The target is a DUF1476 domain-containing protein from Phycisphaerae.

Target sequence: MSGFSKREDAFENKFAFDAEKRFKVEARRNKLLAQWFGDRAKMSADQIAQYAAELIQHDLKKPGDDDVLKKLAADLKARGVTVSETEVRAEMSRCVQIASEQTANEG

Starting nanobody, numbered sequentially rather than by an antibody scheme: QVQLQESGGGLVQAGGSLTLSCAVSGLIETINGTGWFRQAPGKEREFVAAINYRGGRTYYTDSVKGRFTISRDNAKNTVFLQMNSLKPEDTAVYYCAANLMDLRGLLYISELYIYWGQGTQVTVSS

Structure prediction before any mutation:
Amino acid sequence: MSGFSKREDAFENKFAFDAEKRFKVEARRNKLLAQWFGDRAKMSADQIAQYAAELIQHDLKKPGDDDVLKKLAADLKARGVTVSETEVRAEMSRCVQIASEQTANEG
Amino acid sequence: QVQLQESGGGLVQAGGSLTLSCAVSGLIETINGTGWFRQAPGKEREFVAAINYRGGRTYYTDSVKGRFTISRDNAKNTVFLQMNSLKPEDTAVYYCAANLMDLRGLLYISELYIYWGQGTQVTVSS
């Protein structure tokens, strides 16, 4: 995957870097969301790890906060966990803020 | 539960070789790849090498290409990092990590890895 050093390679590297930052923030957010979800659904640590992977996979296929929100809300409903859409959005915003701060501090 | 255990670290002189092992246990069928990351004192954790279990594709950071080789023994569920021509700059704690999804070209992003080992120290002296 390496060895290119041309103007297009520099542009692709910057585009990949911007995408990388987004993936880092989204992955951290999704791990936090999976923990929050699992606590409410009384899931095991392995189940939480698998759910985190599901959220990350979902983002890799369809980027965007609204897609993850819809998946999270549907999954909560399917397990019979009552949480308002306002509460889900608040938690997602909190997780994004935490994930963004962690990614920025690591450079 | 998936568990990762690194071994094979130690002290070696520059120009020497070491083989690191990552024994993978638990729900092995859920794993799609294994990566090696390293962290030197005062530095961020950085990507070293990864192997995608589907297709056996391998990836390396530029500074280790030609010197390090990642491989997997499917029968023993063990991933290896053969490190040759070691330099003092390779001194770090080496971590193995597992991902549960097809990351394709994103195998270098540590946040996409779900399970992590505890690390093994590699020290390369001049």

All structures and binding outcomes below are computed predictions, not measurements.

Q: What does Tyr115Asp, in the nanobody's CDR3, do?

A: The mutant is expected to be a far weaker binder than the starting design, the current lead. Tyr115 hydrogen-bonds to target Asp46 and rests against target Ala49. The mutant cannot be placed reliably, but aspartate would remove the ring and bring negative charge near another acid.

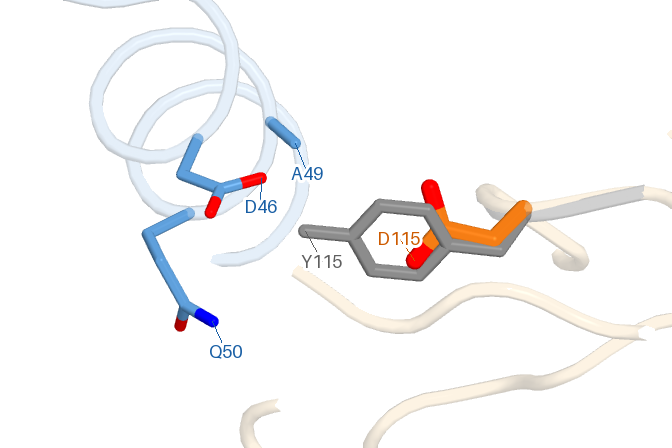
Tyr115Asp overlaid on the earlier pose near Asp46, Ala49 and Gln50, with old side chains gray, new ones orange and target residues blue in all close-ups. These views use one predicted model apiece and draw its polar contacts as dashes; the text follows the consensus of the predictions, so the two can differ.

Q: How does Tyr108Lys/Ser110Val fare in CDR3?

A: A far weaker binder is expected. Tyr108 lies against target Glu20, while Ser110 only grazes target Lys31. Lysine might seem a natural partner for glutamate, but no dependable pose emerges, and the two mutations' effects cannot be separated.

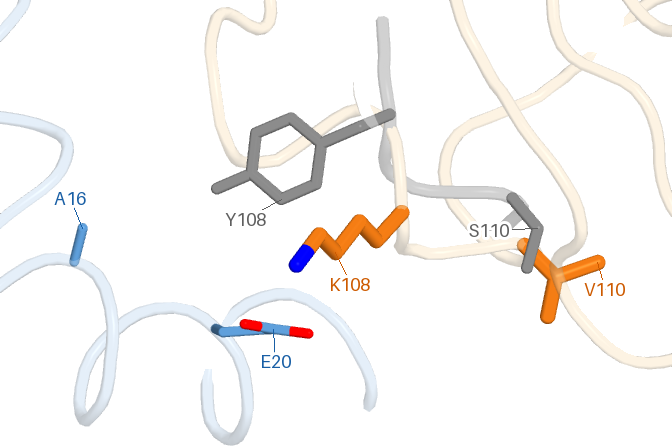
Tyr108Lys/Ser110Val with target Ala16 and Glu20.

Q: What about reversing a CDR3 charge with Arg104Asp?

A: This mutant is expected to bind about as well as the current lead, which stays. Neither side chain keeps a steady contact with the target, which probably explains the tolerance. Binder Leu106 gains a contact with target Leu60, without evident benefit.

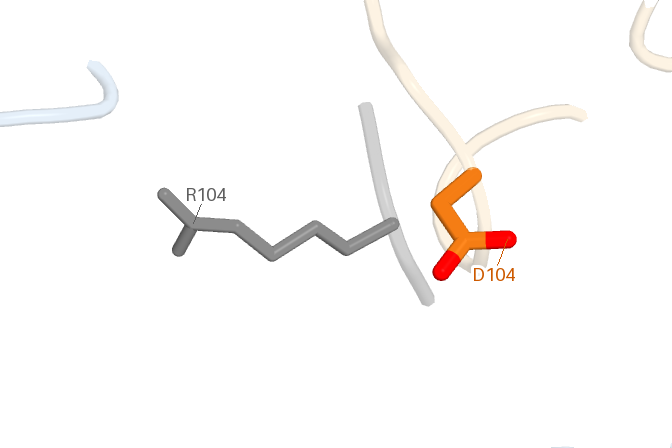
Arg104Asp, with no target residue near enough to draw.

Q: What follows from Thr30Ser/Leu100Tyr, in CDR1 and CDR3?

A: The pair is expected to make a weaker binder. In the current lead, Thr30 brushes target Gln50 and Leu100 sits against target Ala53. The new pose is uncertain. Tyrosine may be too bulky against the helix, though serine's loss of a methyl group could also matter.

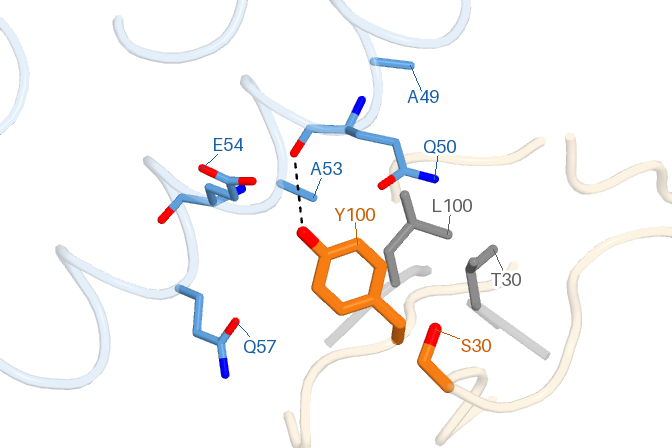
Thr30Ser/Leu100Tyr with target Ala49, Gln50, Ala53, Glu54 and Gln57.

Q: And Leu27Ile/Leu100Asp, in the same two loops?

A: Expect a much weaker binder. Leu27 makes only marginal contact with target Asp46, and isoleucine is a conservative replacement. Putting a charge where Leu100 covers target Ala53 seems the likelier problem, but neither mutation is tested alone and the pose is unresolved.

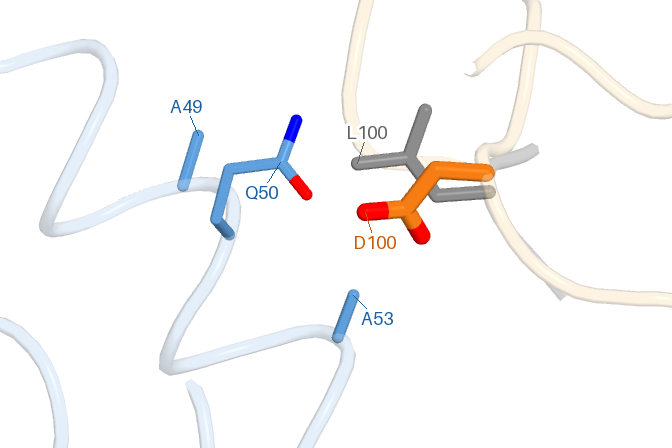
Leu100Asp overlaid on the earlier pose, with target Ala49, Gln50 and Ala53.

Q: How does Ile109Lys/Leu112Tyr affect CDR3?

A: The mutant is expected to be a far weaker binder. Ile109 nestles among target Glu20, Phe23 and Lys24, while Leu112 lightly touches target Phe23, Ala27 and Ile56. No trustworthy pose results. Either a charge beside Lys24 or a large polar ring on this nonpolar patch could be responsible.

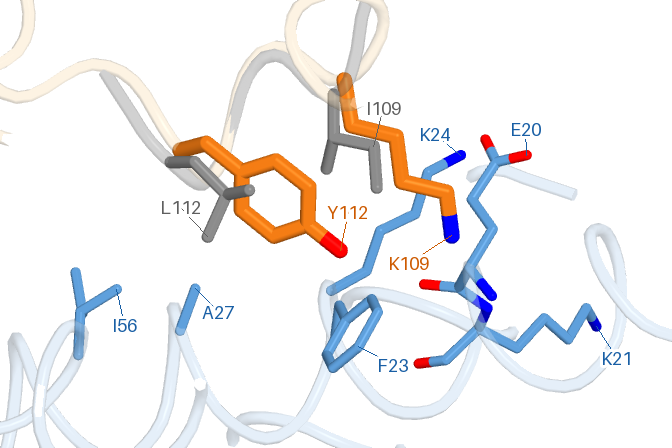
Ile109Lys/Leu112Tyr overlaid on the earlier pose, with target Glu20, Lys21, Phe23, Lys24, Ala27 and Ile56.

Q: What happens with Ile114Tyr/Tyr115Phe in CDR3?

A: A weaker binder is predicted. Ile114 lies across target Ala49 and Ala53, where tyrosine would add bulk and a hydroxyl. Phe115 lacks the hydroxyl that bonds to target Asp46. Either change might hurt, and the mutant's placement is too uncertain to tell.

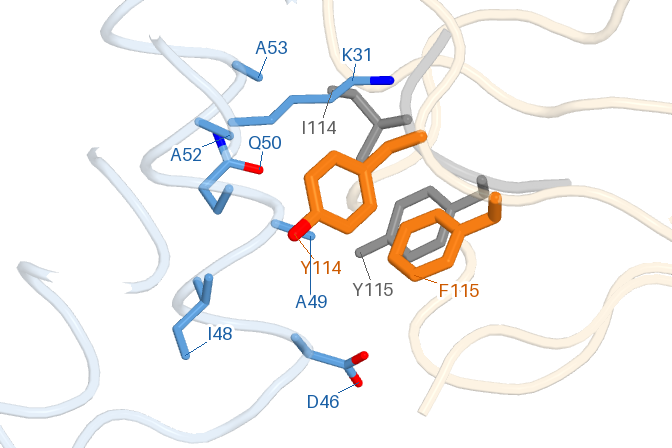
Ile114Tyr/Tyr115Phe with target Lys31, Asp46, Ile48, Ala49, Gln50, Ala52 and Ala53.

Q: What is the effect of Glu111Ile in CDR3?

A: It is expected to give a weaker binder. Glu111 contacts target Lys24 and forms a salt bridge with target Arg28, though it also lies near the like-charged target Glu106. Isoleucine touches target Ala27, Arg28 and Lys31 and keeps the backbone hydrogen bond to Lys31, while binder Leu112 gains contact with target Phe23. The salt bridge is apparently worth more than the added packing and the relief from repulsion.

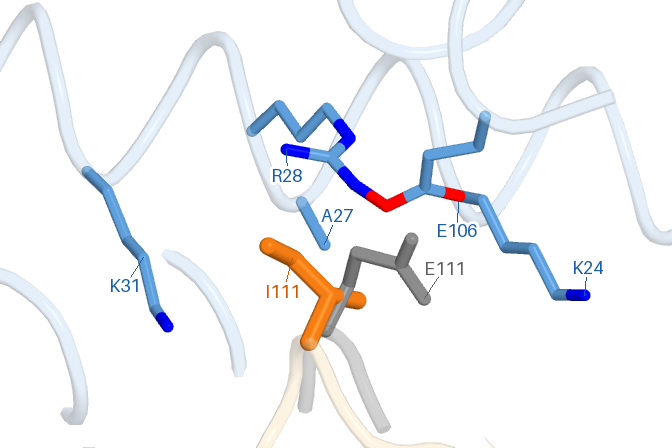
Glu111Ile with target Lys24, Ala27, Arg28, Lys31 and Glu106.

Q: How does Leu103Tyr, also in CDR3, compare?

A: This mutant is expected to be a weaker binder. Leu103 just reaches target Leu60, whereas tyrosine contacts target Ile56 and Leu60 and hydrogen-bonds to the backbone of target Ala53. However, the pose shifts: binder Leu112 gains target Phe23, and binder Met101 loses Ile56. That rearrangement may cost more than the new contacts return.

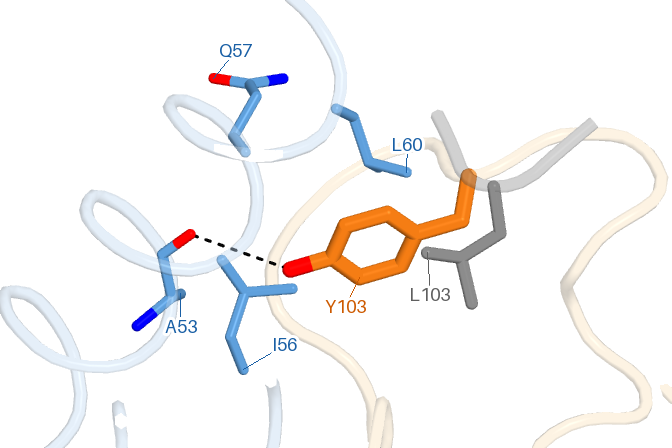
Leu103Tyr with target Ala53, Ile56, Gln57 and Leu60.

Q: What does Tyr108Leu do by itself?

A: The expectation is a weaker binder. Leucine replaces the ring that lies against target Glu20, and the complex no longer has a well-defined pose. Together with the lysine mutant, this suggests that the site prefers tyrosine's flat ring, its hydroxyl or both.

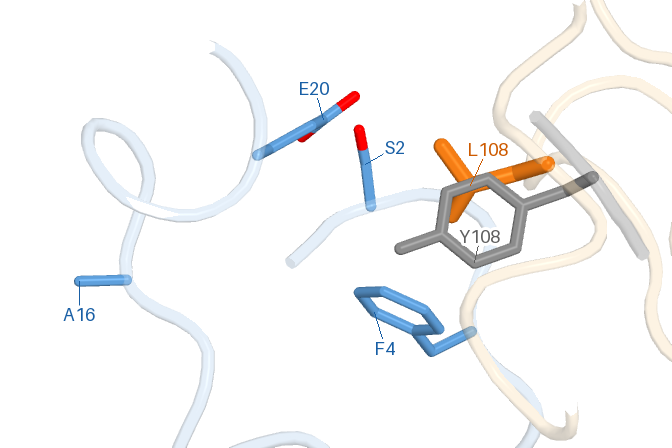
Tyr108Leu with target Ser2, Phe4, Ala16 and Glu20.

Q: How about Tyr115Gln?

A: It is expected to be a weaker binder. Glutamine could in principle donate a hydrogen bond to target Asp46, but it has no ring to lay against target Ala49, and its placement is uncertain. Polarity alone seems insufficient.

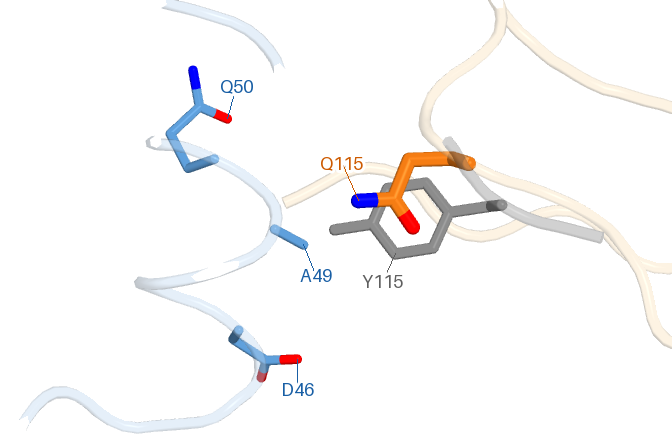
Tyr115Gln with target Asp46, Ala49 and Gln50.

Q: What comes of Leu100Trp/Tyr113Trp in CDR3?

A: The double mutant is expected to be a far weaker binder, with no convincing pose. Tyr113 bonds to target Lys31 through its backbone, which tryptophan could also do. Crowding where Leu100 meets target Ala53 is plausible, but all three replacements there come with a second mutation.

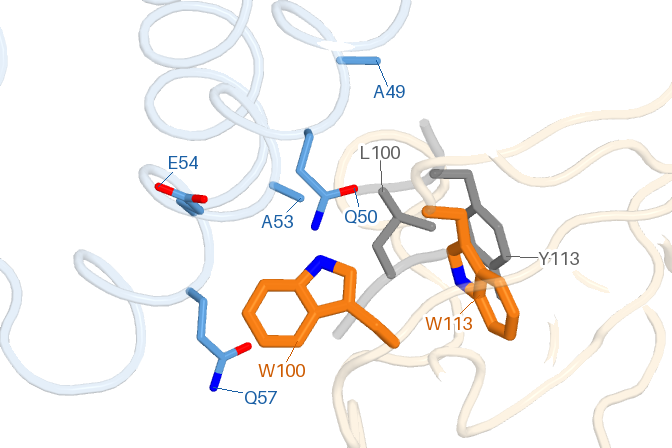
Leu100Trp/Tyr113Trp with target Ala49, Gln50, Ala53, Glu54 and Gln57.

Q: And Tyr115Lys?

A: A weaker binder is expected. Lysine's charge complements target Asp46, yet the mutant has no reliable pose. Taken together, the substitutions at binder position 115 suggest that it needs both a ring against target Ala49 and a hydroxyl for Asp46.

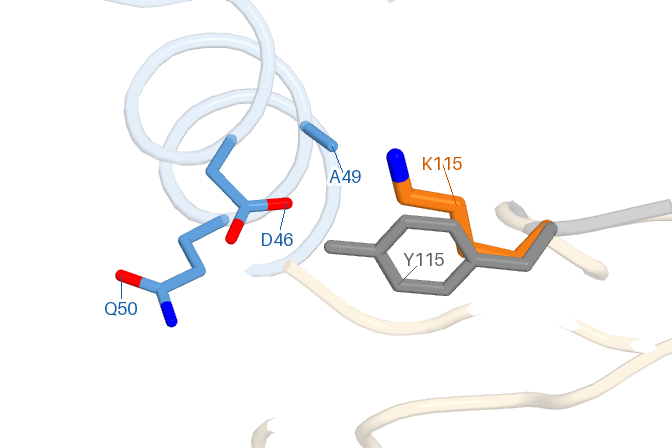
Tyr115Lys with target Asp46, Ala49 and Gln50.

Q: What does Ile114Phe do?

A: The mutant is expected to be a stronger binder and becomes the current lead. Phenylalanine keeps isoleucine's contacts with target Ala49 and Ala53 and adds Lys31, Ala52 and Ile56, apparently filling a largely nonpolar space between helices. Binder Leu100 gains target Ala49 and binder Leu112 gains target Phe23 and Ile56, while binder Gln1 and Ile109 lose target Asp46 and Glu20, respectively. Since a ring fits, the earlier Ile114Tyr/Tyr115Phe result may reflect the hydroxyl added at 114 or the one removed at 115.

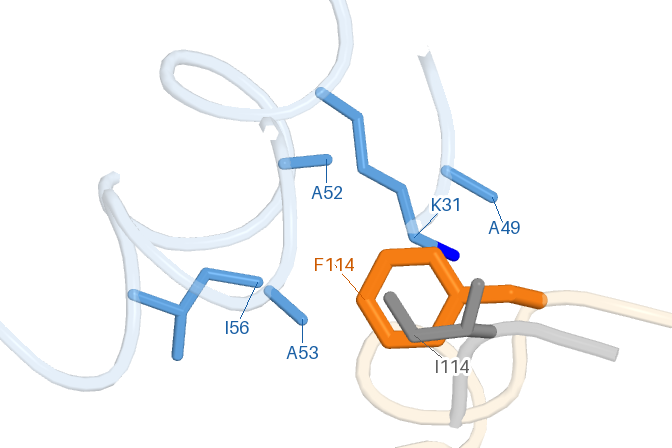
Ile114Phe with target Lys31, Ala49, Ala52, Ala53 and Ile56.

Q: What does Met101Leu/Asp102Lys in CDR3 do to this lead?

A: A stronger binder is expected, and both mutations are carried forward. Met101 touches target Ala53, Ile56 and Gln57, and leucine retains the first two. Asp102 has no lasting contact, whereas Lys102 hydrogen-bonds to Gln57 through its backbone. The pose shifts, so the gain may come from a reseated loop, and neither mutation can take sole credit.

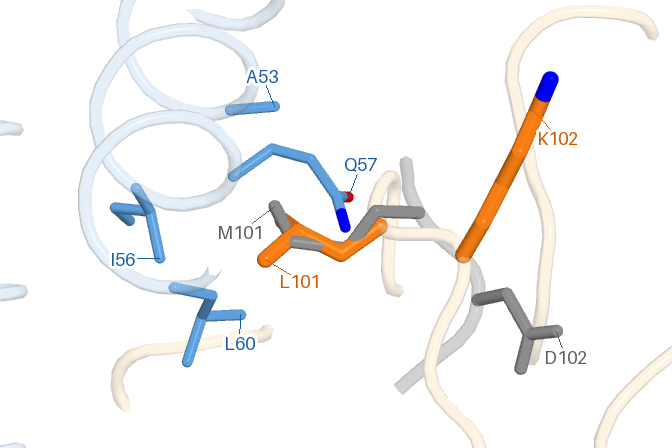
Met101Leu/Asp102Lys with target Ala53, Ile56, Gln57 and Leu60.

Q: What happens on adding Thr30Ile in CDR1?

A: The mutant is expected to be a stronger binder and becomes the current lead. Threonine only skims target Gln50, while the larger, nonpolar isoleucine settles against it, probably improving the fit. Elsewhere, binder Tyr108 gains a hydrogen bond to the backbone of target Phe15.

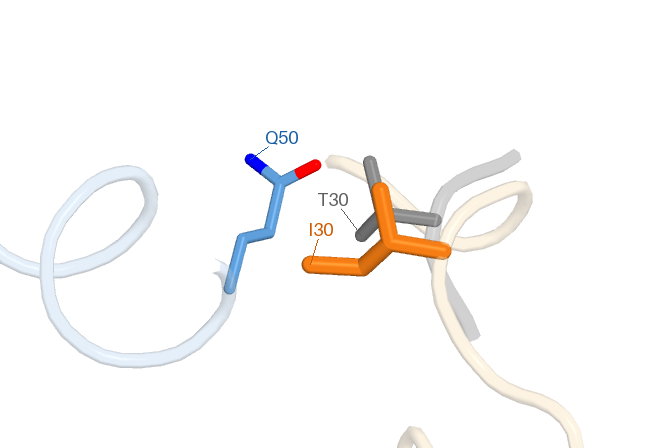
Thr30Ile with target Gln50.

The best design overall carries Thr30Ile/Met101Leu/Asp102Lys/Ile114Phe. It is expected to be a far stronger binder than the starting nanobody, although its predicted interface is only moderately confident.

Final sequence: QVQLQESGGGLVQAGGSLTLSCAVSGLIEIINGTGWFRQAPGKEREFVAAINYRGGRTYYTDSVKGRFTISRDNAKNTVFLQMNSLKPEDTAVYYCAANLLKLRGLLYISELYFYWGQGTQVTVSS

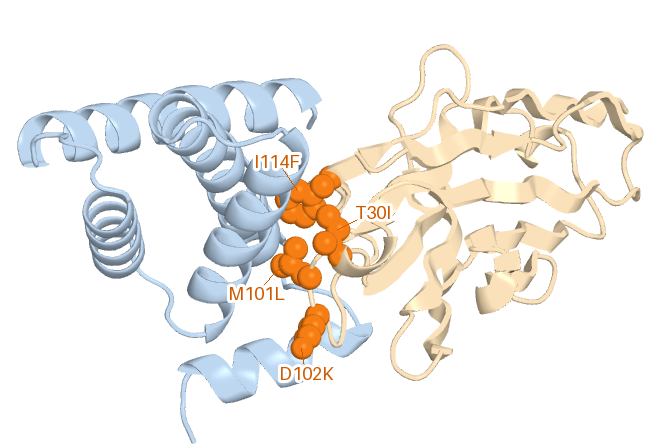
The final complex, with the target pale blue, the binder pale orange and side chains that differ from the start shown as orange spheres.

The predictions favor a binder that covers the target's nonpolar helical surface, mainly with CDR3. Phenylalanine suits binder position 114, against target Lys31, Ala49, Ala52, Ala53 and Ile56. Aliphatic side chains at binder positions 100, 101, 103, 109 and 112 cover the surface from target Phe23 to Ala49, Ile56 and Leu60. Binder Leu106 meets target Phe11, Phe15 and Phe23, and isoleucine at 30 adds packing against target Gln50.

They also favor keeping specific polar partners: binder Tyr115 for target Asp46, Glu111 for target Arg28, and Tyr108 for target Glu20 and the Phe15 backbone. The binder's backbone supplies further hydrogen bonds to target Phe11, Lys31 and Gln57, while binder position 104 tolerates either charge tried.

The predictions argue against replacing Tyr108 or Tyr115, even with a complementary charge, removing the Glu111 salt bridge, or putting tyrosine at 103. Less certainly, because the evidence comes from paired mutations, they disfavor charges at binder positions 100 and 109 and large rings at 100 and 112.